A helix that settles against another protein has to displace water, covering greasy side chains without leaving polar ones stranded. This site, on a Streptococcus protein of the sphingosine kinase and diacylglycerol kinase family, mixes both kinds across helices, strands and loops. The binder is a helical minibinder of 68 residues.

Target sequence: MTLYILANPNAGSHTAEHIIFKIKESYPQLAVNIFMTVGPEDEKRQIEAILKEFVSSEDQLMILGGDGTLSKALRFWPASLPFAYYPTGSGNDFAKAMNITSLYRSVDAILEGKKVGYMF

Starting binder: SKRLEEIKRLLAEYKRVNRRIEEVEKRVKETGSEEDKEELKRLREEREDLMADIAVKAFFEAWDRARQ

Co-folded model of the target and the binder:
């Protein structure tokens, strides 16, 4: 059981570090494997590397970045596989105004047993 | 459902903090108070911590349910 994290370090915020800290604080024995994008169009390479190891019944993907990182990653992530997205990019004000609605939607989706993408 | 109860508690706190932020943002816009700017910074940090805590707990609740 492994959590795979795809992160774009150029998203320019400490939010990714904060999320990773919260995960490790809450689940200190969880195997966490972090894949950092290192340049343009690196999401394909990283997603392909994750998919070589990913066990769909056991593992999960979390994407930490902006909407560009998300959209690029989802081009290569199989639509049948689950994922979570936590925004860490600089496009802040509209997303922050919508945050409480997104949190309620994610909680409702979890309670309904939905296994596909969670947008926080 | 101890995790779900904690998520509900954190959502209520998130709503409270958001309301405070809206109030303080108005005062900063109207007065430019340095005290209110510092309070706004602290409130925004608190909101980010609540968001992260809720998201992590919700994510692991979903993951645990998917594996059952």

All structures and binding outcomes here are model predictions, not experimental findings. Each mutant is made from the parent, the best design so far, and compared with it. Replacements are always in the binder, and target residues are marked as such.

## Mutant 1

Three second-helix residues change: p.Arg47Gln, p.Glu48His and p.Trp63Phe. Arg47 sits near the like-charged target Lys96, Glu48 hydrogen-bonds to target Thr15, and Trp63 lies against target Met1, Leu3 and Leu30 while hydrogen-bonding to the target's Glu58 backbone.

Predicted binding worsens sharply, with no reliable pose. Phenylalanine lacks tryptophan's breadth and ring NH, which may contribute.

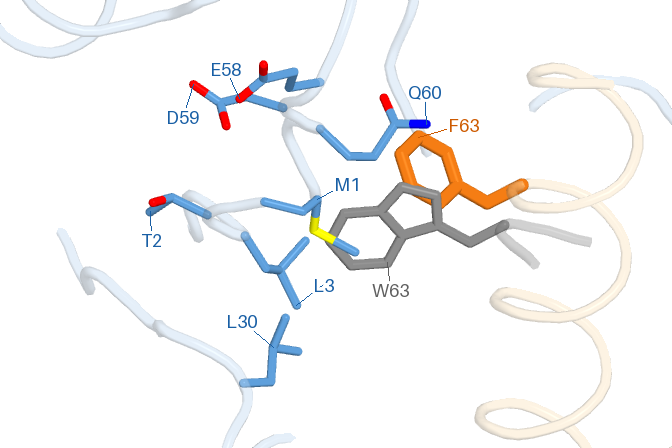
Here p.Trp63Phe is shown by target Met1, Leu3 and Glu58, with the old side chain gray, the new one orange and target residues blue. Only one of the repeated predictions is pictured each time, with dashes for its possible hydrogen bonds; the discussion ignores those that don't recur across predictions.

## Mutant 2

Next come p.Lys15Arg and p.Phe59Trp. Lys15, on the first helix, grazes target Tyr104, while Phe59 rests on target Leu3, Gln60, Met62 and Ala84.

The predicted outcome for target engagement is a loss. Both new residues keep the old partners, but Met51, Ala62 and Trp63 each lose some contact as the first helix gains some. The larger ring may unsettle its neighbours.

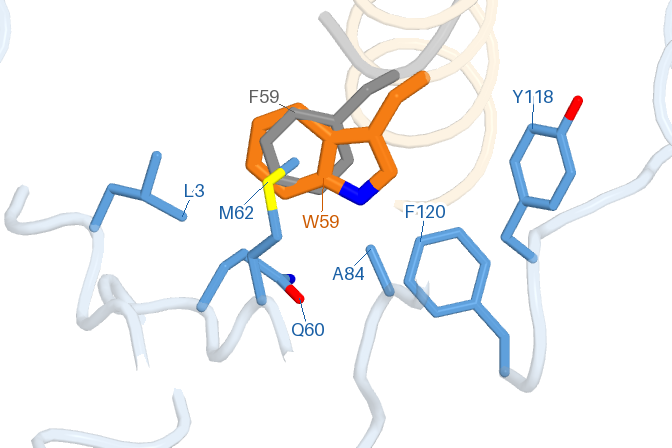
Replacement p.Phe59Trp with target Leu3, Gln60, Met62 and Ala84.

## Mutant 3

This mutant combines p.Tyr14Met, p.Phe59Ile and p.Ala62Val. Tyr14 touches target Ile100, Phe59 lies on the target's strands, and Ala62 meets target Ile110 and Tyr118.

Versus the parent, it is predicted to bind more weakly. Met14 only brushes target Tyr104, Ile59 trades target Leu3 and Gln60 for Phe120, and Val62 loses target Tyr118. A branched chain probably covers the strands less well than a ring.

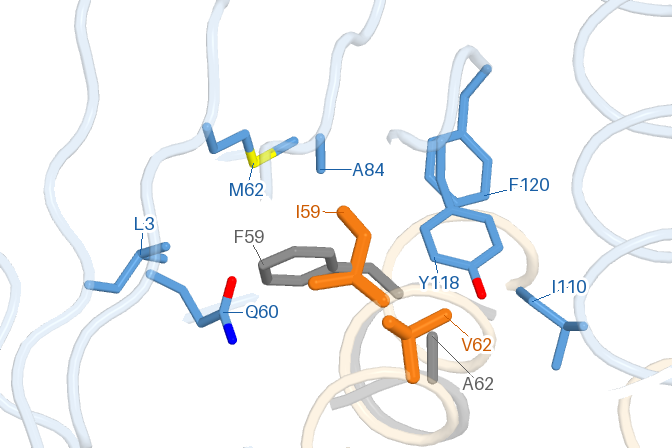
Replacements p.Phe59Ile and p.Ala62Val with target Leu3, Met62, Ile110 and Tyr118.

## Mutant 4

The replacements are p.Asp49Tyr, p.Phe59Tyr and p.Trp63Lys. Asp49 hydrogen-bonds to target His18 and forms a salt bridge with target Lys22; the two aromatics cover the patch around target Leu3.

Modelled binding worsens greatly, and no convincing complex emerges. Putting a hydroxyl and a charge on that largely greasy patch is plausibly costly.

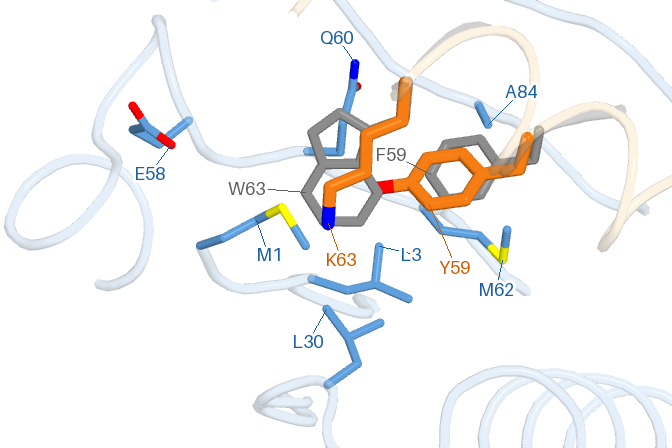
Replacements p.Phe59Tyr and p.Trp63Lys, overlaid on the parent's pose, with target Met1, Leu3 and Met62.

## Mutant 5

Here p.Ile54Phe accompanies p.Phe59Tyr. Ile54 leans on target Leu103, and Phe59 on target Met62 and its neighbours.

The computed result is a loss, with the pose uncertain. Either added bulk at 54 or a hydroxyl without a partner at 59 could be responsible.

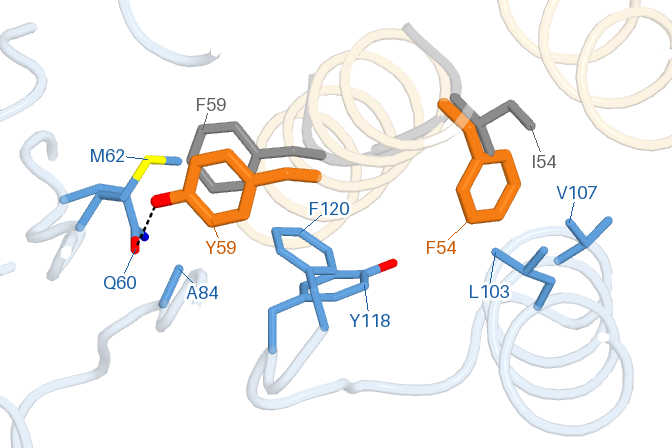
Replacements p.Phe59Tyr and p.Ile54Phe with target Met62, Ala84 and Leu103.

## Mutant 6

This one carries p.Ile7Lys, p.Ala55Pro and p.Ala58Glu. Ile7 and Ala58 both skim target Val107, while Ala55 sits against target Tyr86 and Phe120.

It is predicted to be a far weaker binder than the parent, without a dependable pose. Proline cannot donate a backbone hydrogen bond and may kink the helix.

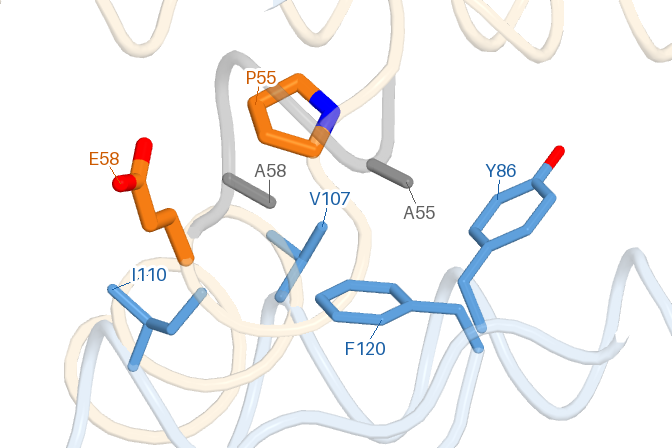
Replacements p.Ala55Pro and p.Ala58Glu, overlaid on the parent's pose, with target Tyr86, Val107 and Phe120.

## Mutant 7

Now p.Glu48His joins p.Ala58Tyr and p.Phe60Leu. Glu48 bonds to target Thr15, Ala58 lightly touches target Ile110, and Phe60 nestles among target Ile23, Tyr27 and Leu30.

Predicted binding worsens, and the binder's placement is unclear. Leucine may underfill the space Phe60 occupies, though the other changes could matter as much.

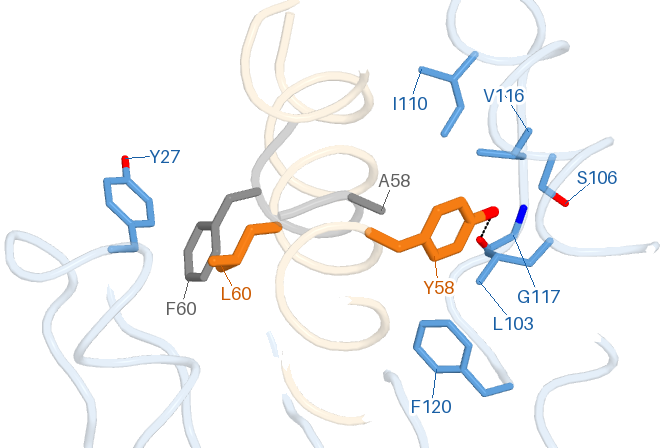
Replacements p.Ala58Tyr and p.Phe60Leu with target Tyr27, Ile110 and Phe120.

## Mutant 8

The pair is p.Lys15Arg and p.Arg65Trp. Lys15 is marginal at target Tyr104, whereas Arg65 touches target Leu111 and hydrogen-bonds to the target's Ile110 backbone.

The modelled effect on engagement is a loss. Arg15 reaches target Ile100 and Trp65 rests on target Gly113, which apparently does not repay the lost hydrogen bond and packing.

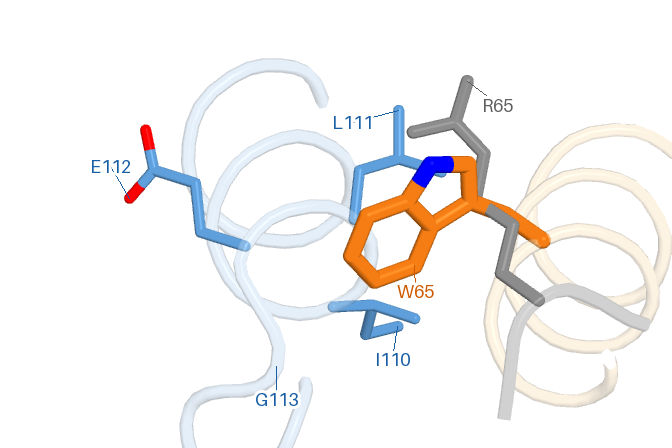
Replacement p.Arg65Trp with target Ile110, Leu111 and Gly113.

## Mutant 9

Two alanines grow through p.Ala52Tyr and p.Ala66Ile. Ala52 lies against target Lys22, and Ala66 just reaches target Lys115.

The mutant is predicted to bind less well than the parent, and no trustworthy pose is found. Position 52 may be too close to the target's helix for a ring.

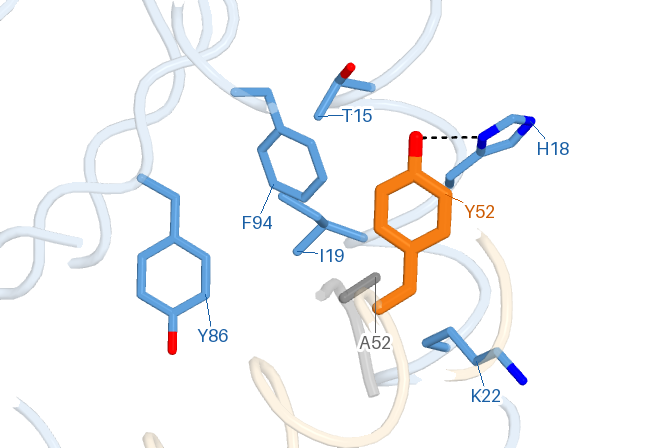
Replacement p.Ala52Tyr with target His18, Ile19 and Lys22.

## Mutant 10

Here p.Ile54Phe, p.Phe60Leu and p.Trp63Val come together. Ile54 contacts target Leu103, while Phe60 and Trp63 share target Leu30.

Computed binding falls steeply, leaving no settled pose. Shrinking both aromatics probably removes much of the buried surface.

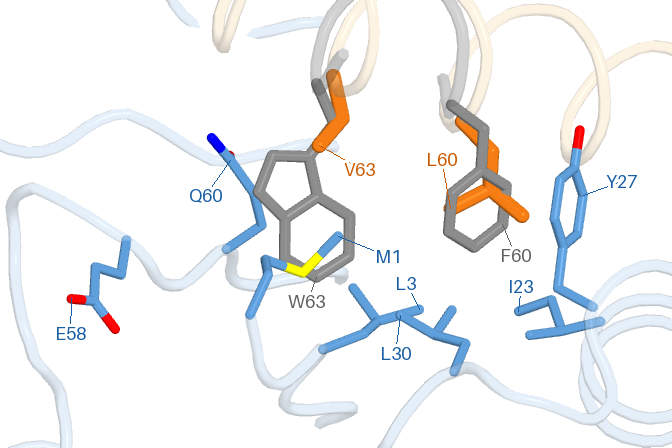
Replacements p.Trp63Val and p.Phe60Leu with target Leu3, Tyr27 and Leu30.

## Mutant 11

The set is p.Arg47Tyr, p.Ala52Ile and p.Phe60Trp. Arg47 is near target Lys96, Ala52 meets target Lys22, and Phe60 meets target Ile23, Tyr27 and Leu30.

The predicted outcome is a large loss, with no credible pose. Crowding at 52 or 60 may outweigh any relief from charge repulsion.

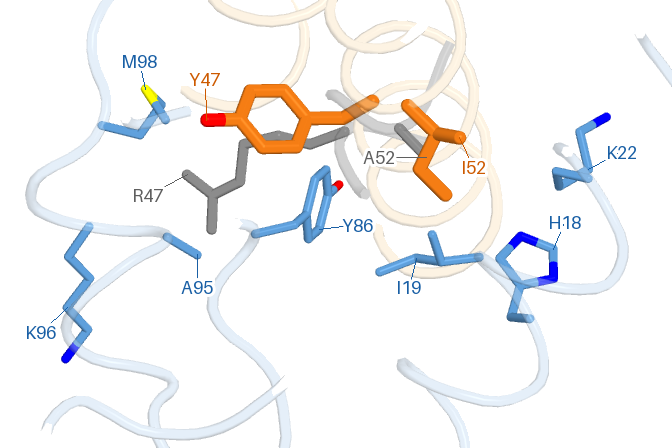
Replacements p.Ala52Ile and p.Arg47Tyr with target Ile19, Lys22 and Lys96.

## Mutant 12

Each helix takes one replacement, p.Leu11Ser and p.Ala55Ile. Leu11 rests on target Tyr104, and Ala55 on target Tyr86 and Phe120.

Versus the parent, this is predicted to be a much stronger binder, and it becomes the new parent. Ile55 reaches target Ile19, Met62, Tyr86 and Phe94, while Ser11 makes only glancing contact. The pose shifts: Tyr14 moves to target Gly91 and Phe94, and Asp49 leaves target His18. Isoleucine likely fills hydrophobic space that alanine leaves empty, though the smaller serine may help the binder resettle.

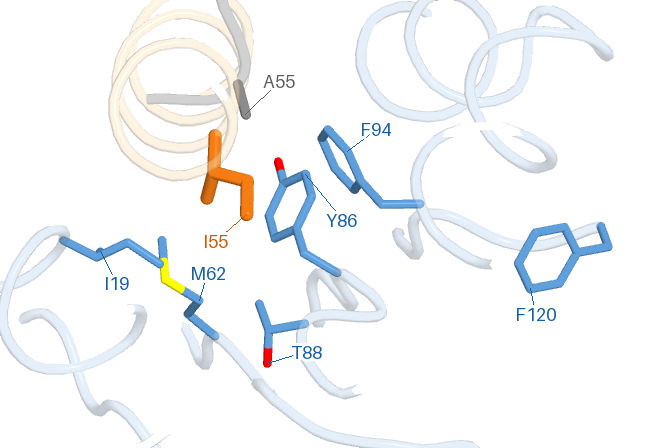
Replacement p.Ala55Ile with target Ile19, Met62, Tyr86 and Phe94.

## Mutant 13

Next are p.Asp53Asn, p.Val56Leu and p.Arg65Tyr. In the new parent, Asp53 touches target Lys22, Val56 touches target Ile19 and Ile23, and Arg65 touches target Leu111.

Predicted binding worsens markedly. Asn53 hydrogen-bonds to target Lys22 and Tyr65 keeps its partner, but Leu56 swaps target Ile19 for Lys22. The pose moves and Tyr14 loses its packing around target Phe94, perhaps because leucine fits differently between the helices.

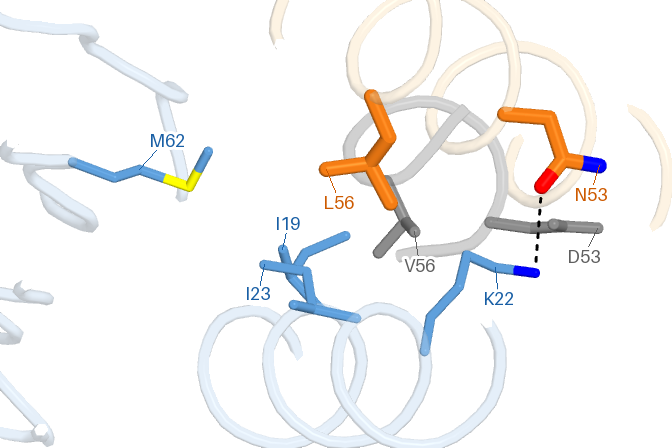
Replacements p.Val56Leu and p.Asp53Asn with target Ile19, Lys22 and Ile23.

## Mutant 14

This mutant has p.Asp49Met, p.Ala52Phe and p.Arg65Leu. Asp49 pairs with target Lys22, Ala52 tucks against target His18, Ile19 and Lys22, and Arg65 lies on target Leu111.

The modelled outcome is a heavy loss, and the pose is unresolved. Crowding at 52 is again a suspect.

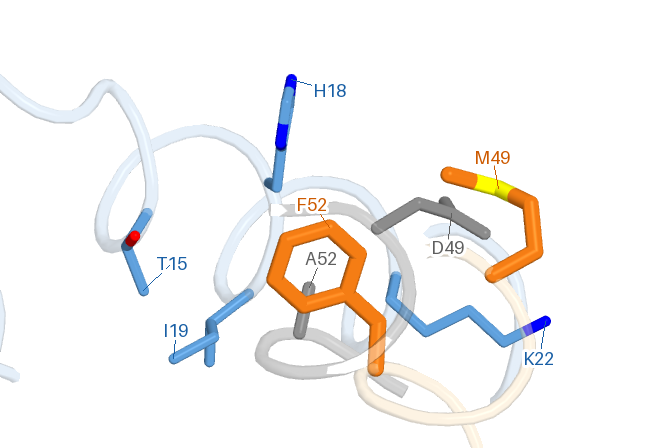
Replacements p.Ala52Phe and p.Asp49Met with target His18, Ile19 and Lys22.

## Mutant 15

The replacements are p.Glu48Asp, p.Asp49Ile and p.Ala58Asp. Glu48 skims the target around Thr15, Asp49 makes its salt bridge to target Lys22, and Ala58 grazes target Tyr86 and Leu103.

This is predicted to be the stronger binder, and all three carry forward. Asp48 stays peripheral, Ile49 lies on target His18, and Glu45 gains a hydrogen bond to that histidine. Asp58 hydrogen-bonds to target Tyr86 and Tyr118, whose hydroxyls suit a short carboxylate. Together these gains seem to outweigh the lost salt bridge.

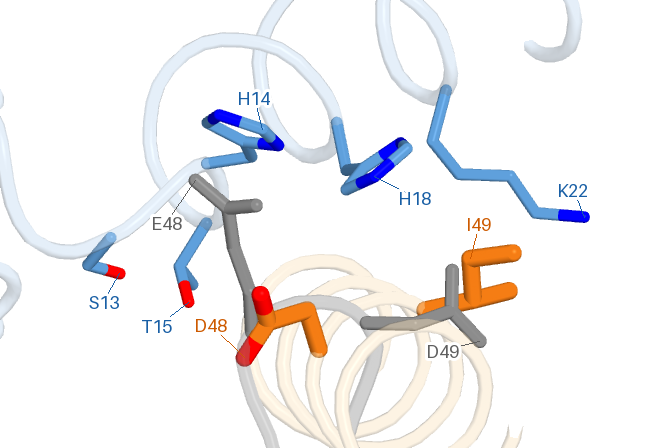
Replacements p.Glu48Asp and p.Asp49Ile with target Thr15, His18 and Lys22.

## Mutant 16

Neighbours change in p.Ile55Leu and p.Val56Ala. Ile55 contacts target Ile19 and Tyr86; Val56 contacts target Ile19, Lys22 and Ile23.

Computed binding deteriorates badly, with no firm pose. Both new residues are nonpolar and good helix formers, so shape and volume are the likelier issue.

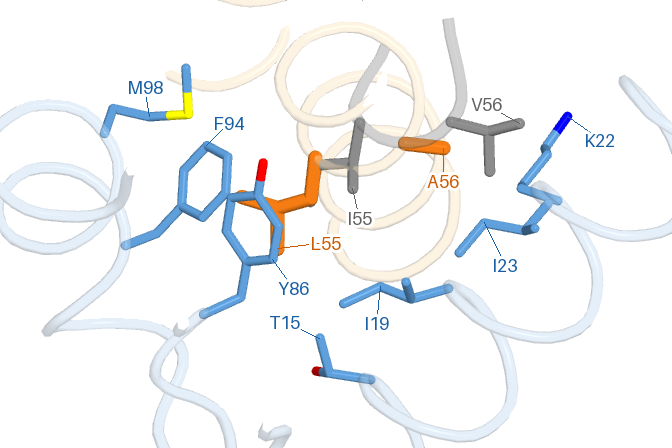
Replacements p.Ile55Leu and p.Val56Ala with target Ile19, Ile23 and Tyr86.

## Mutant 17

Here p.Phe59Leu comes with p.Ala62Pro. Phe59 now spans target Leu3, Gln60, Met62, Ala84, Tyr86 and Phe120, while Ala62 meets target Tyr118 and Phe120.

The predicted result is a severe loss, without a reliable complex. Leucine offers less surface, and proline probably distorts the helix.

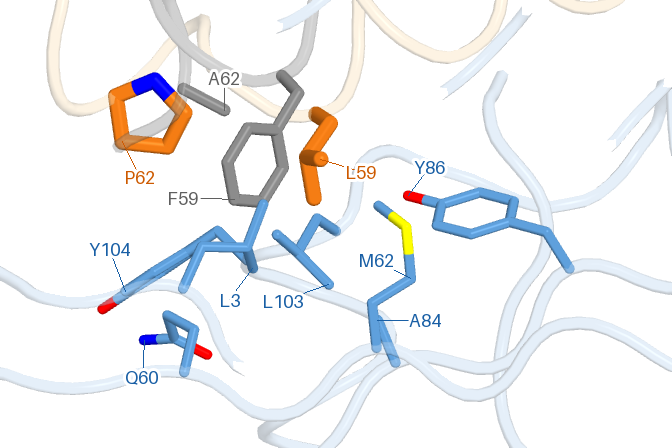
Replacements p.Phe59Leu and p.Ala62Pro with target Leu3, Met62 and Tyr86.

## Mutant 18

Polar groups enter with p.Val56Thr and p.Ala66Asp. Val56 sits on target Ile19, Lys22 and Ile23, and Ala66 on target Phe120.

Against the parent, weaker binding is predicted. Thr56 only brushes valine's partners, Asp66 merely grazes target Gln60, and Ala62 loses target Tyr118. Threonine has valine's shape, so polarity at either position is the likelier cause.

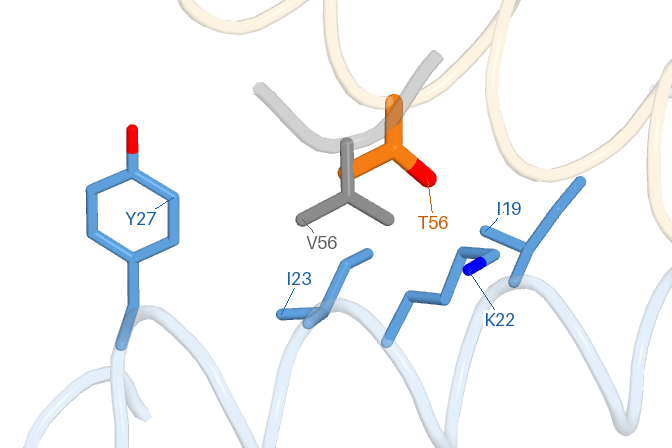
Replacement p.Val56Thr with target Ile19, Lys22 and Ile23.

## What the target wants

The best design is mutant 15, carrying p.Leu11Ser, p.Glu48Asp, p.Asp49Ile, p.Ala55Ile and p.Ala58Asp. It is predicted to bind far better than the start, with a confidently modelled interface.

Final binder: SKRLEEIKRLSAEYKRVNRRIEEVEKRVKETGSEEDKEELKRLREERDILMADIIVKDFFEAWDRARQ

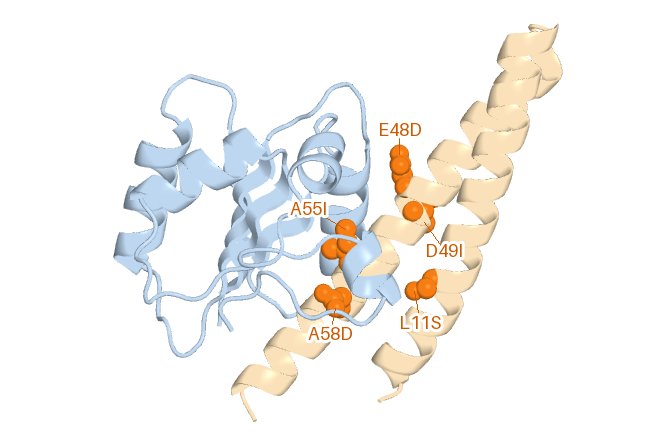
The whole final complex, with the target pale blue, the binder pale orange and side chains that differ from the start as orange spheres.

No replacement is tested alone, so individual roles remain inferences. The predictions favor a nonpolar face on the binder's second helix: branched Ile55 and Val56 against target Ile19, Phe59 across the target's strands, Phe60 by target Tyr27, and Trp63 by target Met1 and Leu3. Around that core, they favor Asp58 between target Tyr86 and Tyr118, Ile49 and Glu45 at target His18, and small alanines at 52, 62 and 66.

They disfavor bulk at 52, proline within this helix, polar groups on the nonpolar face, and resizing the aromatics at 59, 60 and 63.